User: Here are a target and a nanobody designed against it.

The target, DNA recombination-mediator protein A from Rhodovirinae, possibly just one domain: MTKELTYAGIGARRTPIQYRTSMEKAASSLAKMGFILHSGAAQGADESFELGCNSVQGRKRIFLPFKGFRRHQSEYCNPSKEARIIASTFHPNWENVGNTGRNFHARNVYQVLGFDMRTPVCFVLCWTPNGKHVGGTGQALRMADHYEIPILNFAIHSQEEISERILEIYERNTE

The starting binder: DVQLQASGGGSVQAGGSLRLSCVASQNISDFAFLGWYRQVPGSQRERVALIDDVITIYAGSVEGRFTISRDNAKNSIYLQMNNLKPEDSAVYYCRAILSGQYWGQGTQVTVSS

Predicted structure:
Amino acid sequence: MTKELTYAGIGARRTPIQYRTSMEKAASSLAKMGFILHSGAAQGADESFELGCNSVQGRKRIFLPFKGFRRHQSEYCNPSKEARIIASTFHPNWENVGNTGRNFHARNVYQVLGFDMRTPVCFVLCWTPNGKHVGGTGQALRMADHYEIPILNFAIHSQEEISERILEIYERNTE
Amino acid sequence: DVQLQASGGGSVQAGGSLRLSCVASQNISDFAFLGWYRQVPGSQRERVALIDDVITIYAGSVEGRFTISRDNAKNSIYLQMNNLKPEDSAVYYCRAILSGQYWGQGTQVTVSS
């Protein structure tokens, strides 16, 4: 019995175009390998991963902060109270986050830990400015670090390094 | 159902060259990755070289000496091995990655000092 292959394809809304192109290509290849994309339908990185995944009719789970976010058809929406509690652990200023913002961060829990919140993805693939755990994606990356989930960031890792690590993870989980 | 046929192995003296070939039964542009692995008896298979649509990746021990390439029209990949060393002696396997894992039959490379 093989472990389900999943990854979180996430990152900054303002991901530069060259990295968005790389994200599309990576998502296409990962889908061909049998990886299921976890993402959140946000502008920028999320959209790029989903485009690449769709290009080869890959499997995906798109987690929305609320039903109909950006007109996406996904039924994975309205994060649970448990997801919000977990999200609060990884946000440095949770008490000052509004209700809508808390839904975005709670949705990120599903991206990284799965819908059941007990099945971490095999790795996170992302771009953030200078490879830092910043912005809305920063909360998800701190969570990944806590659960010792590998983080591959186009800002600091070469495409060669990313491909080598993905193949290592793939081989470990399919043998 | 993918079939991979590897060939081109043989015996050479240290410093020599060999070219391995692998022919796939289907269009190789459909795969996520294609590449070569090698195995010495009693050891795990180790990655030697991989290629996808964008990049090539080499094990550190072969970088600068081996070159992987592909020919989509012939559904083939190749491994050009130059400046061979005795430690390169192994069974070489080609591999294709799609939803499943596919391996060719091995081809023996023996490098004598």

Where do they meet?

Expert: The site is mostly helical. One stretch of the target supplies Lys25, Ser29, Lys32 and Met33, and another runs from Gln159 to Glu171, with Glu175 in the tail beyond. Numbering is sequential along each chain, with no antibody scheme. All structures and outcomes here come from a prediction model, and real binding may differ.

User: The first round is Ser99→Gly in CDR3, where the binder's backbone hydrogen-bonds to that of target Lys32. Could it boost binding?

Expert: No, predicted binding stays level, so the starting design remains the parent sequence. Glycine keeps the bond, presumably because it needs no side chain.

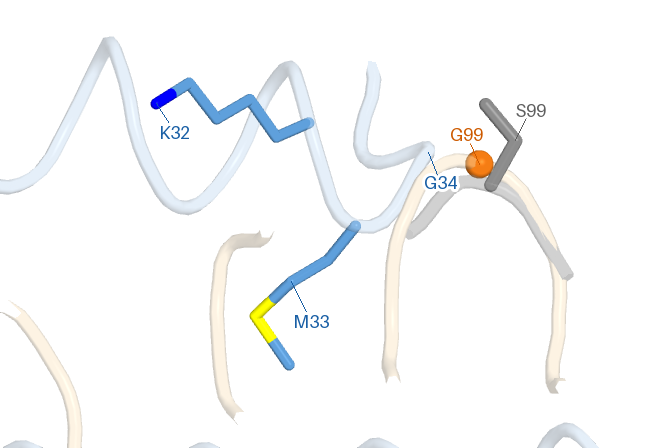
Ser99→Gly near target Lys32, Met33 and Gly34, with the old side chain gray, the new one orange and target residues blue. Only one of the repeated predictions is pictured each time, with dashes for its possible hydrogen bonds; the description keeps to bonds found in a majority of the models.

User: Asp30 in CDR1 only grazes target Lys32. Is Asp30→Ser bad news?

Expert: Yes, predicted binding is weaker, and the replacement is dropped. The model cannot place this binder reliably. Losing a negative charge near the lysine may matter, but that is a guess.

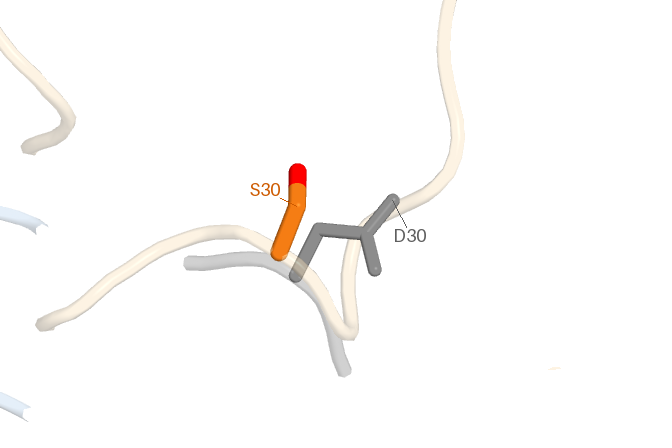
Asp30→Ser, with no target residue close enough to show.

User: Val54 in CDR2 brushes target Lys25 and Gln159. Verdict on Val54→Gln?

Expert: Beneficial in the prediction, and this becomes the parent sequence. Glutamine rests against Lys25 and hydrogen-bonds to it. Its longer, polar reach may outweigh the packing lost between binder Phe33 and target Met33, and between binder Ile57 and target Ser163.

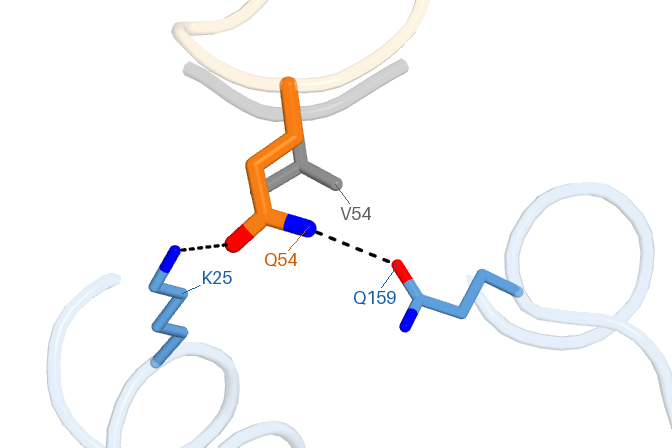
Val54→Gln beside target Lys25 and Gln159.

User: Leu98 in CDR3 lies against target Lys32 and makes a backbone hydrogen bond to Tyr170. Could Leu98→Gly strengthen binding?

Expert: Yes, the predicted gain is large, and it is carried forward. Glycine only skims target Lys32, Met33 and Tyr170, but the interface shifts. Binder Phe33 trades target Leu167 for Met33 and Ser163, framework Arg47 moves its salt bridge from target Glu171 to Glu164, and framework Tyr37 loses its hydrogen bond to Glu171. A smaller, more flexible residue may let the binder settle better.

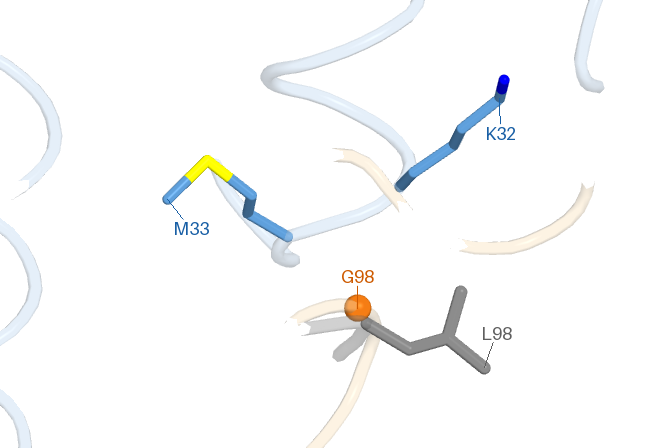
Leu98→Gly beside target Lys32 and Met33.

User: In the binder, Phe31 grazes target Lys32 and Gly100 grazes target Tyr170. Is Phe31→Tyr/Gly100→Met bad news?

Expert: Yes, predicted binding falls sharply, so the parent sequence stays. Both new residues remain marginal, and binder Phe33 regains target Leu167. CDR2, however, loses the hydrogen bond from Asp52 to target Ser163 and some packing on Gln159 and Glu160. That loosening may be the cost, though neither replacement can be singled out.

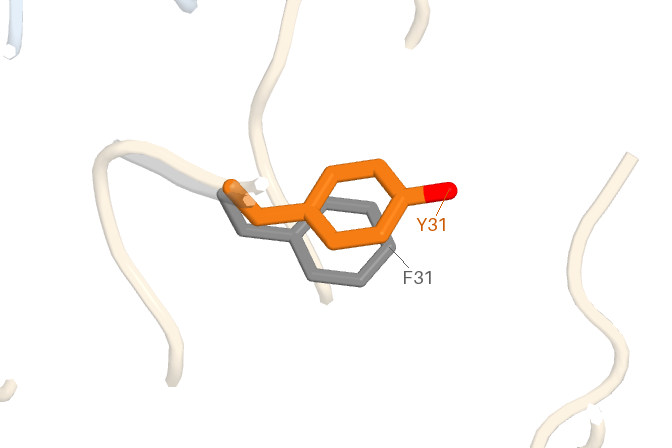
Phe31→Tyr, with no target residue near enough to draw.

User: Ala32 in CDR1 sits against target Ser29 and Met33. Verdict on Ala32→Val?

Expert: Neutral in the model, and not kept. Valine also reaches target Lys32, and binder Phe33 regains Leu167. But binder Ser29 and Asp53 lose their hydrogen bond and salt bridge to Lys32, and binder Gln54 stops packing against Lys25. The gains and losses seem to cancel.

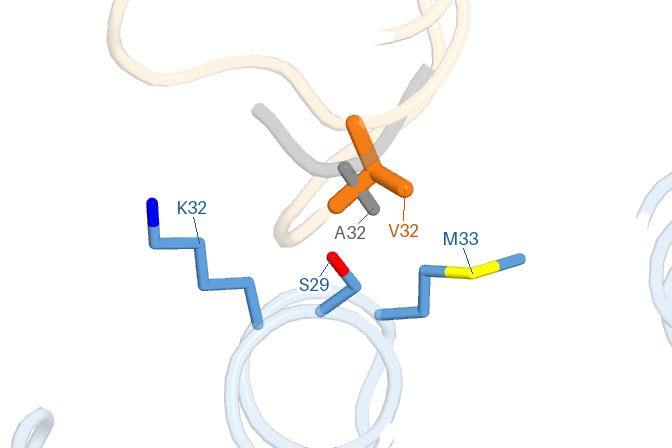
Ala32→Val among target Ser29, Lys32 and Met33.

User: Binder Phe31 brushes target Lys32, while binder Gln54 leans on Lys25 and Gln159. Could Phe31→Gly/Gln54→Tyr improve binding?

Expert: No, predicted binding is much weaker, and the pair is discarded. No trustworthy pose emerges, so contacts cannot explain it. Glycine might destabilize CDR1, or tyrosine might crowd the target.

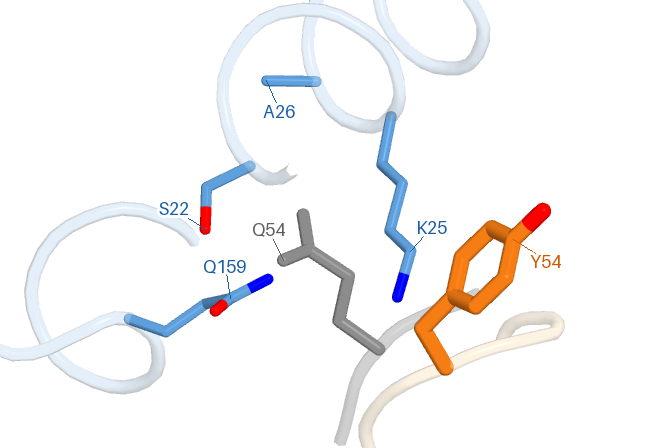
Gln54→Tyr near target Ser22, Lys25, Ala26 and Gln159.

User: Leu50 in CDR2 rests on target Leu167, and binder Phe31 still skims Lys32. Is Phe31→Leu/Leu50→Phe bad news?

Expert: Neither good nor bad, the model suggests, so the parent sequence stands. Leu31 stays peripheral, Phe50 spreads across target Ser163, Glu164 and Leu167, and binder Phe33 gains Ile166 and Leu167. Binder Ser99 loses its backbone bond to Lys32, perhaps offsetting the extra packing.

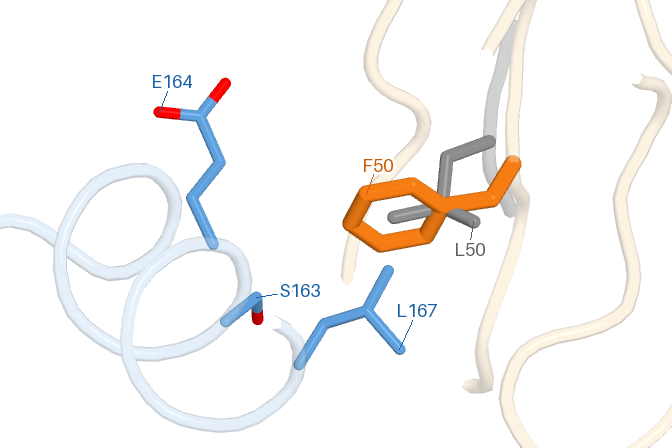
Leu50→Phe over target Ser163, Glu164 and Leu167.

User: Ile57 in CDR2 lies along target Glu160 and Glu164. Verdict on Ile57→Tyr?

Expert: Strongly detrimental in the prediction, and not kept. Tyrosine touches the same glutamates, so the contacts do not explain the drop. A compact side chain may suit their carbon stems better than a broad ring.

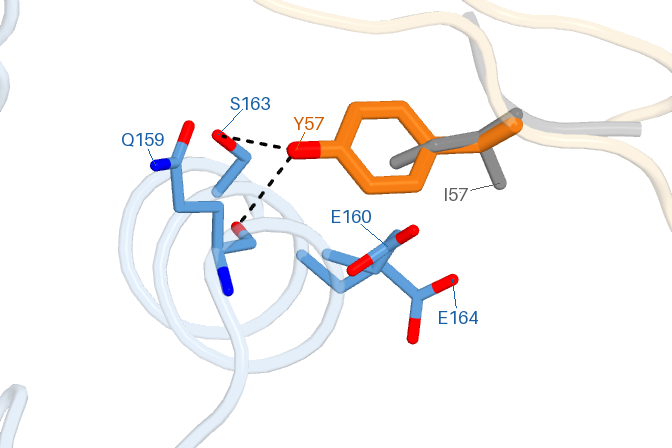
Ile57→Tyr near target Gln159, Glu160, Ser163 and Glu164.

User: Binder Ala32 contacts target Ser29 and Met33, and Ile55 in CDR2 contacts target Gln159 and Glu160. Could Ala32→Val/Ile55→Val boost binding?

Expert: Yes, predicted binding rises greatly, giving a new parent sequence. Val32 brings the same trade-offs as before, Val55 keeps isoleucine's partners, and binder Tyr37 recovers its hydrogen bond to target Glu171. Since Ala32→Val alone is neutral, the gain appears to need Val55, by itself or with Val32. Trimming a carbon may ease the fit against the helix.

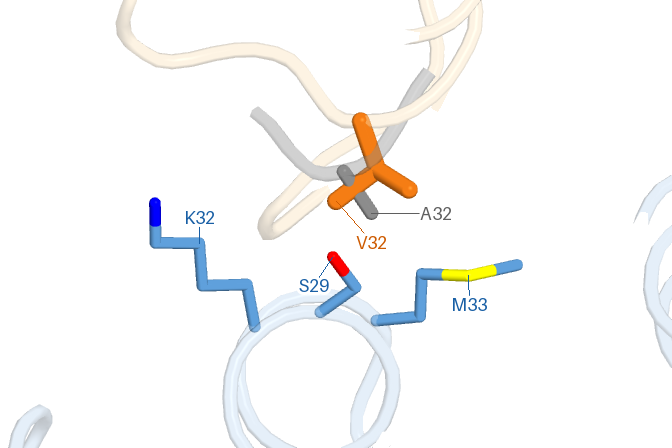
Ala32→Val against target Ser29, Lys32 and Met33.

User: Binder Gln54 now leans on target Gln159. In CDR3, Ile97 contacts target Met33 and Tyr170, while Gln101 lies on Tyr170 and hydrogen-bonds to Thr174. Is Gln54→Val/Ile97→Val/Gln101→Ser bad news?

Expert: No, the model calls it good news, and all three are carried forward. Val97 sits on target Leu167 and Tyr170, while Val54 and Ser101 make only glancing contact. The Thr174 bond goes, as do binder Tyr37's bond to Glu171 and binder Arg47's packing on Leu167. Smaller side chains may fit better, but the credit cannot be divided. Gln54 has already lost its packing on Lys25 in the parent sequence, so reverting it may cost little.

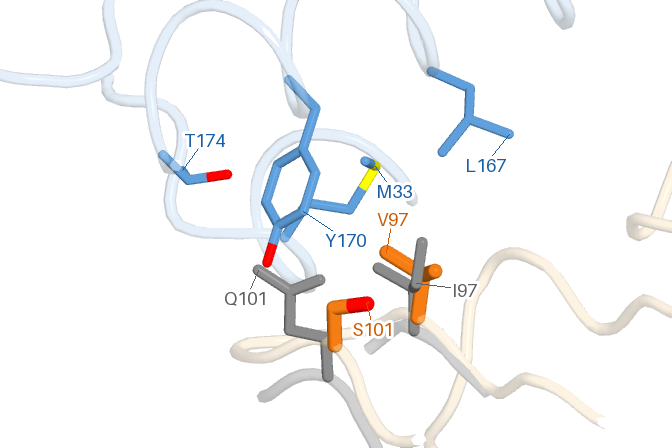
Ile97→Val/Gln101→Ser near target Met33, Leu167, Tyr170 and Thr174.

User: Gly100 in CDR3 just brushes target Tyr170. Verdict on Gly100→Val?

Expert: Neutral by prediction, so glycine stays. Valine hardly engages Tyr170 either. Binder Ser99 and Ser101 gain backbone hydrogen bonds to it, with no evident benefit.

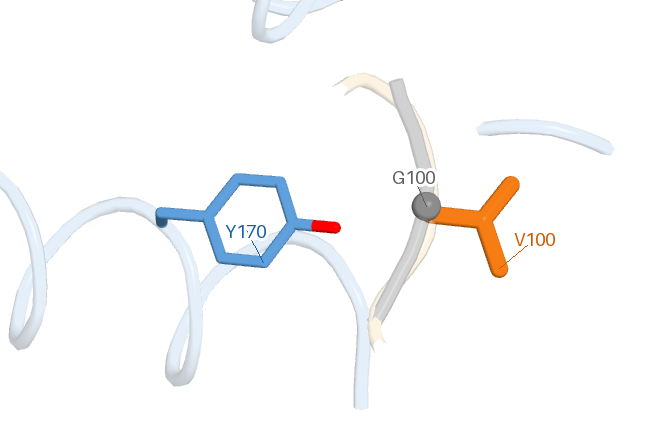
Gly100→Val beside target Tyr170.

User: From that same light contact, could Gly100→Phe boost binding?

Expert: No, binding is expected to stay level, and the parent sequence is unchanged. The ring also only skims target Tyr170, suggesting that side chains here lie mostly outside the interface.

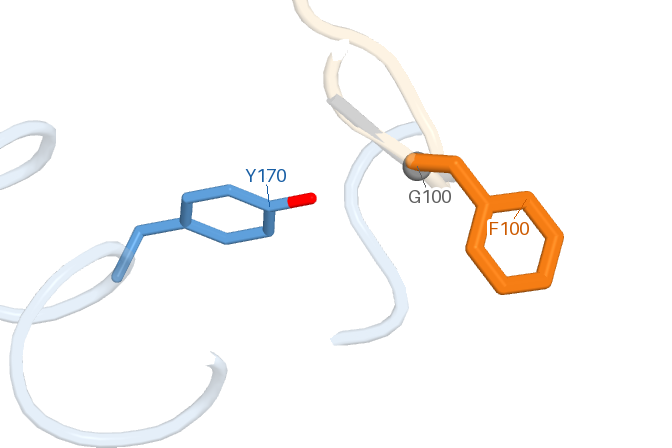
Gly100→Phe beside target Tyr170.

User: Phe33 in CDR1 now covers target Met33, Ser163, Ile166 and Leu167. Binder Val97 sits on Leu167 and Tyr170, and binder Ser99 has its backbone bond to Lys32. Is Phe33→Met/Val97→Met/Ser99→Val bad news?

Expert: Yes, predicted binding drops steeply, and none is kept. The binder's new Met33 misses target Ile166, Met97 misses Leu167, and Val99 retains the backbone bond. Binder Arg47 gains packing on Leu167, while binder Arg95 loses packing on Glu171. Flexible methionines may fill the hydrophobic patch less snugly, though no replacement is isolated.

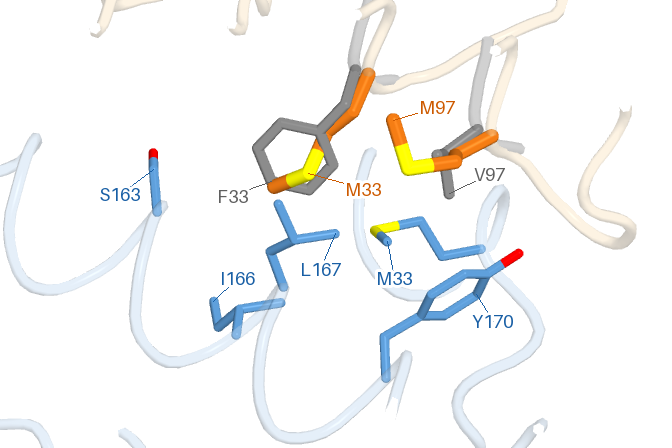
Phe33→Met/Val97→Met near target Met33, Ser163, Ile166, Leu167 and Tyr170.

User: Binder Leu50 rests on target Leu167, and binder Gly98 skims Lys32, Met33 and Tyr170. Verdict on Leu50→Phe/Gly98→Met?

Expert: Heavily detrimental in the model, so it is set aside. Phe50 again spans target Ser163, Glu164 and Leu167, while Met98 makes only light contacts. Binder Tyr37 and Arg47 bond to target Glu171 again, but binder Phe33 loses Ile166 and Val97 loses Leu167. Bulk at 98 is the likelier cause, since removing leucine there helps and Phe50 is tolerated in another pair, though on an earlier parent sequence.

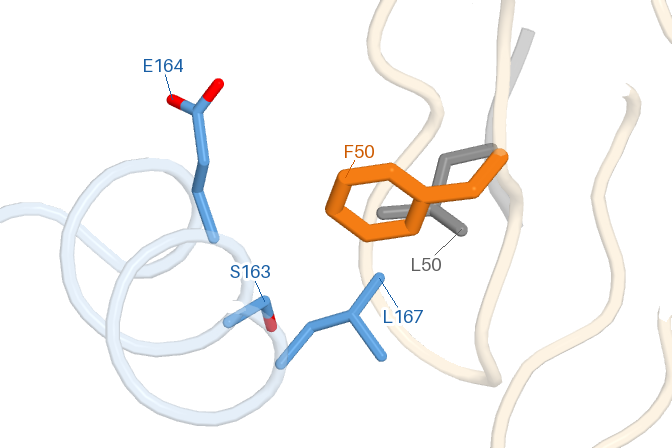
Leu50→Phe against target Ser163, Glu164 and Leu167.

User: Binder Ser99 still bonds to target Lys32 backbone to backbone. Could Ser99→Asn boost binding?

Expert: No, predicted binding holds level, and serine stays. The bond persists, and binder Gly100 adds a backbone bond to target Tyr170. As with glycine, the side chain seems to matter little.

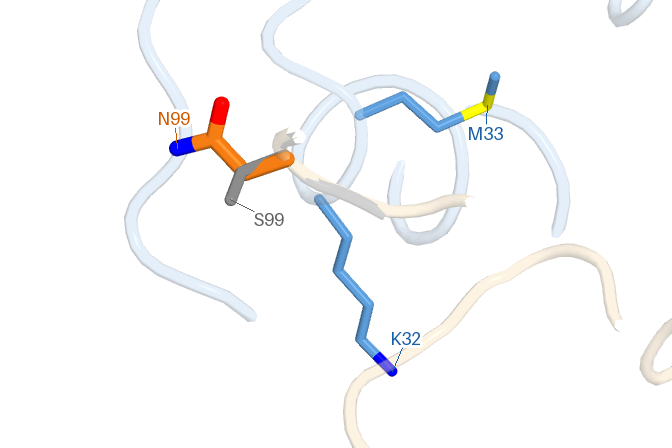
Ser99→Asn near target Lys32 and Met33.

User: Which design comes out best overall?

Expert: The one carrying Ala32→Val/Ile55→Val/Ile97→Val/Leu98→Gly/Gln101→Ser, with position 54 back at valine. It is predicted to bind far better than the start, with a confidently modelled interface.

Its sequence: DVQLQASGGGSVQAGGSLRLSCVASQNISDFVFLGWYRQVPGSQRERVALIDDVVTIYAGSVEGRFTISRDNAKNSIYLQMNNLKPEDSAVYYCRAVGSGSYWGQGTQVTVSS

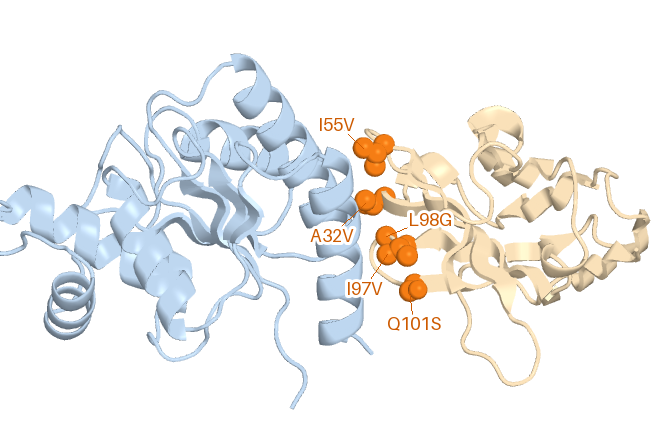
The whole final complex, with the target pale blue, the binder pale orange and side chains that differ from the start as orange spheres.

User: What does this target want from a binder?

Expert: The predictions favor a snug hydrophobic center. The binder's aromatic Phe33 and aliphatic Val32, Leu50 and Val97 together cover target Met33, Ile166, Leu167 and Tyr170, with compact Val55 and Ile57 along Gln159, Glu160 and Glu164.

Around that center, the best model meets the target's acids with positive charge: binder Arg47 pairs with Glu164, and Arg95 with Glu171 and Glu175. Binder Asp52 hydrogen-bonds to target Ser163, and the backbone at binder position 99 to Lys32, although these polar contacts are not tested directly.

The predictions also favor glycine at binder position 98 and keeping Asp30, while 99 and 100 tolerate several side chains. They disfavor tyrosine at 57, bulk at 98 and, less certainly, methionine at 33 and 97. Extra contacts alone often bring no predicted gain, and the largest gains come with smaller side chains.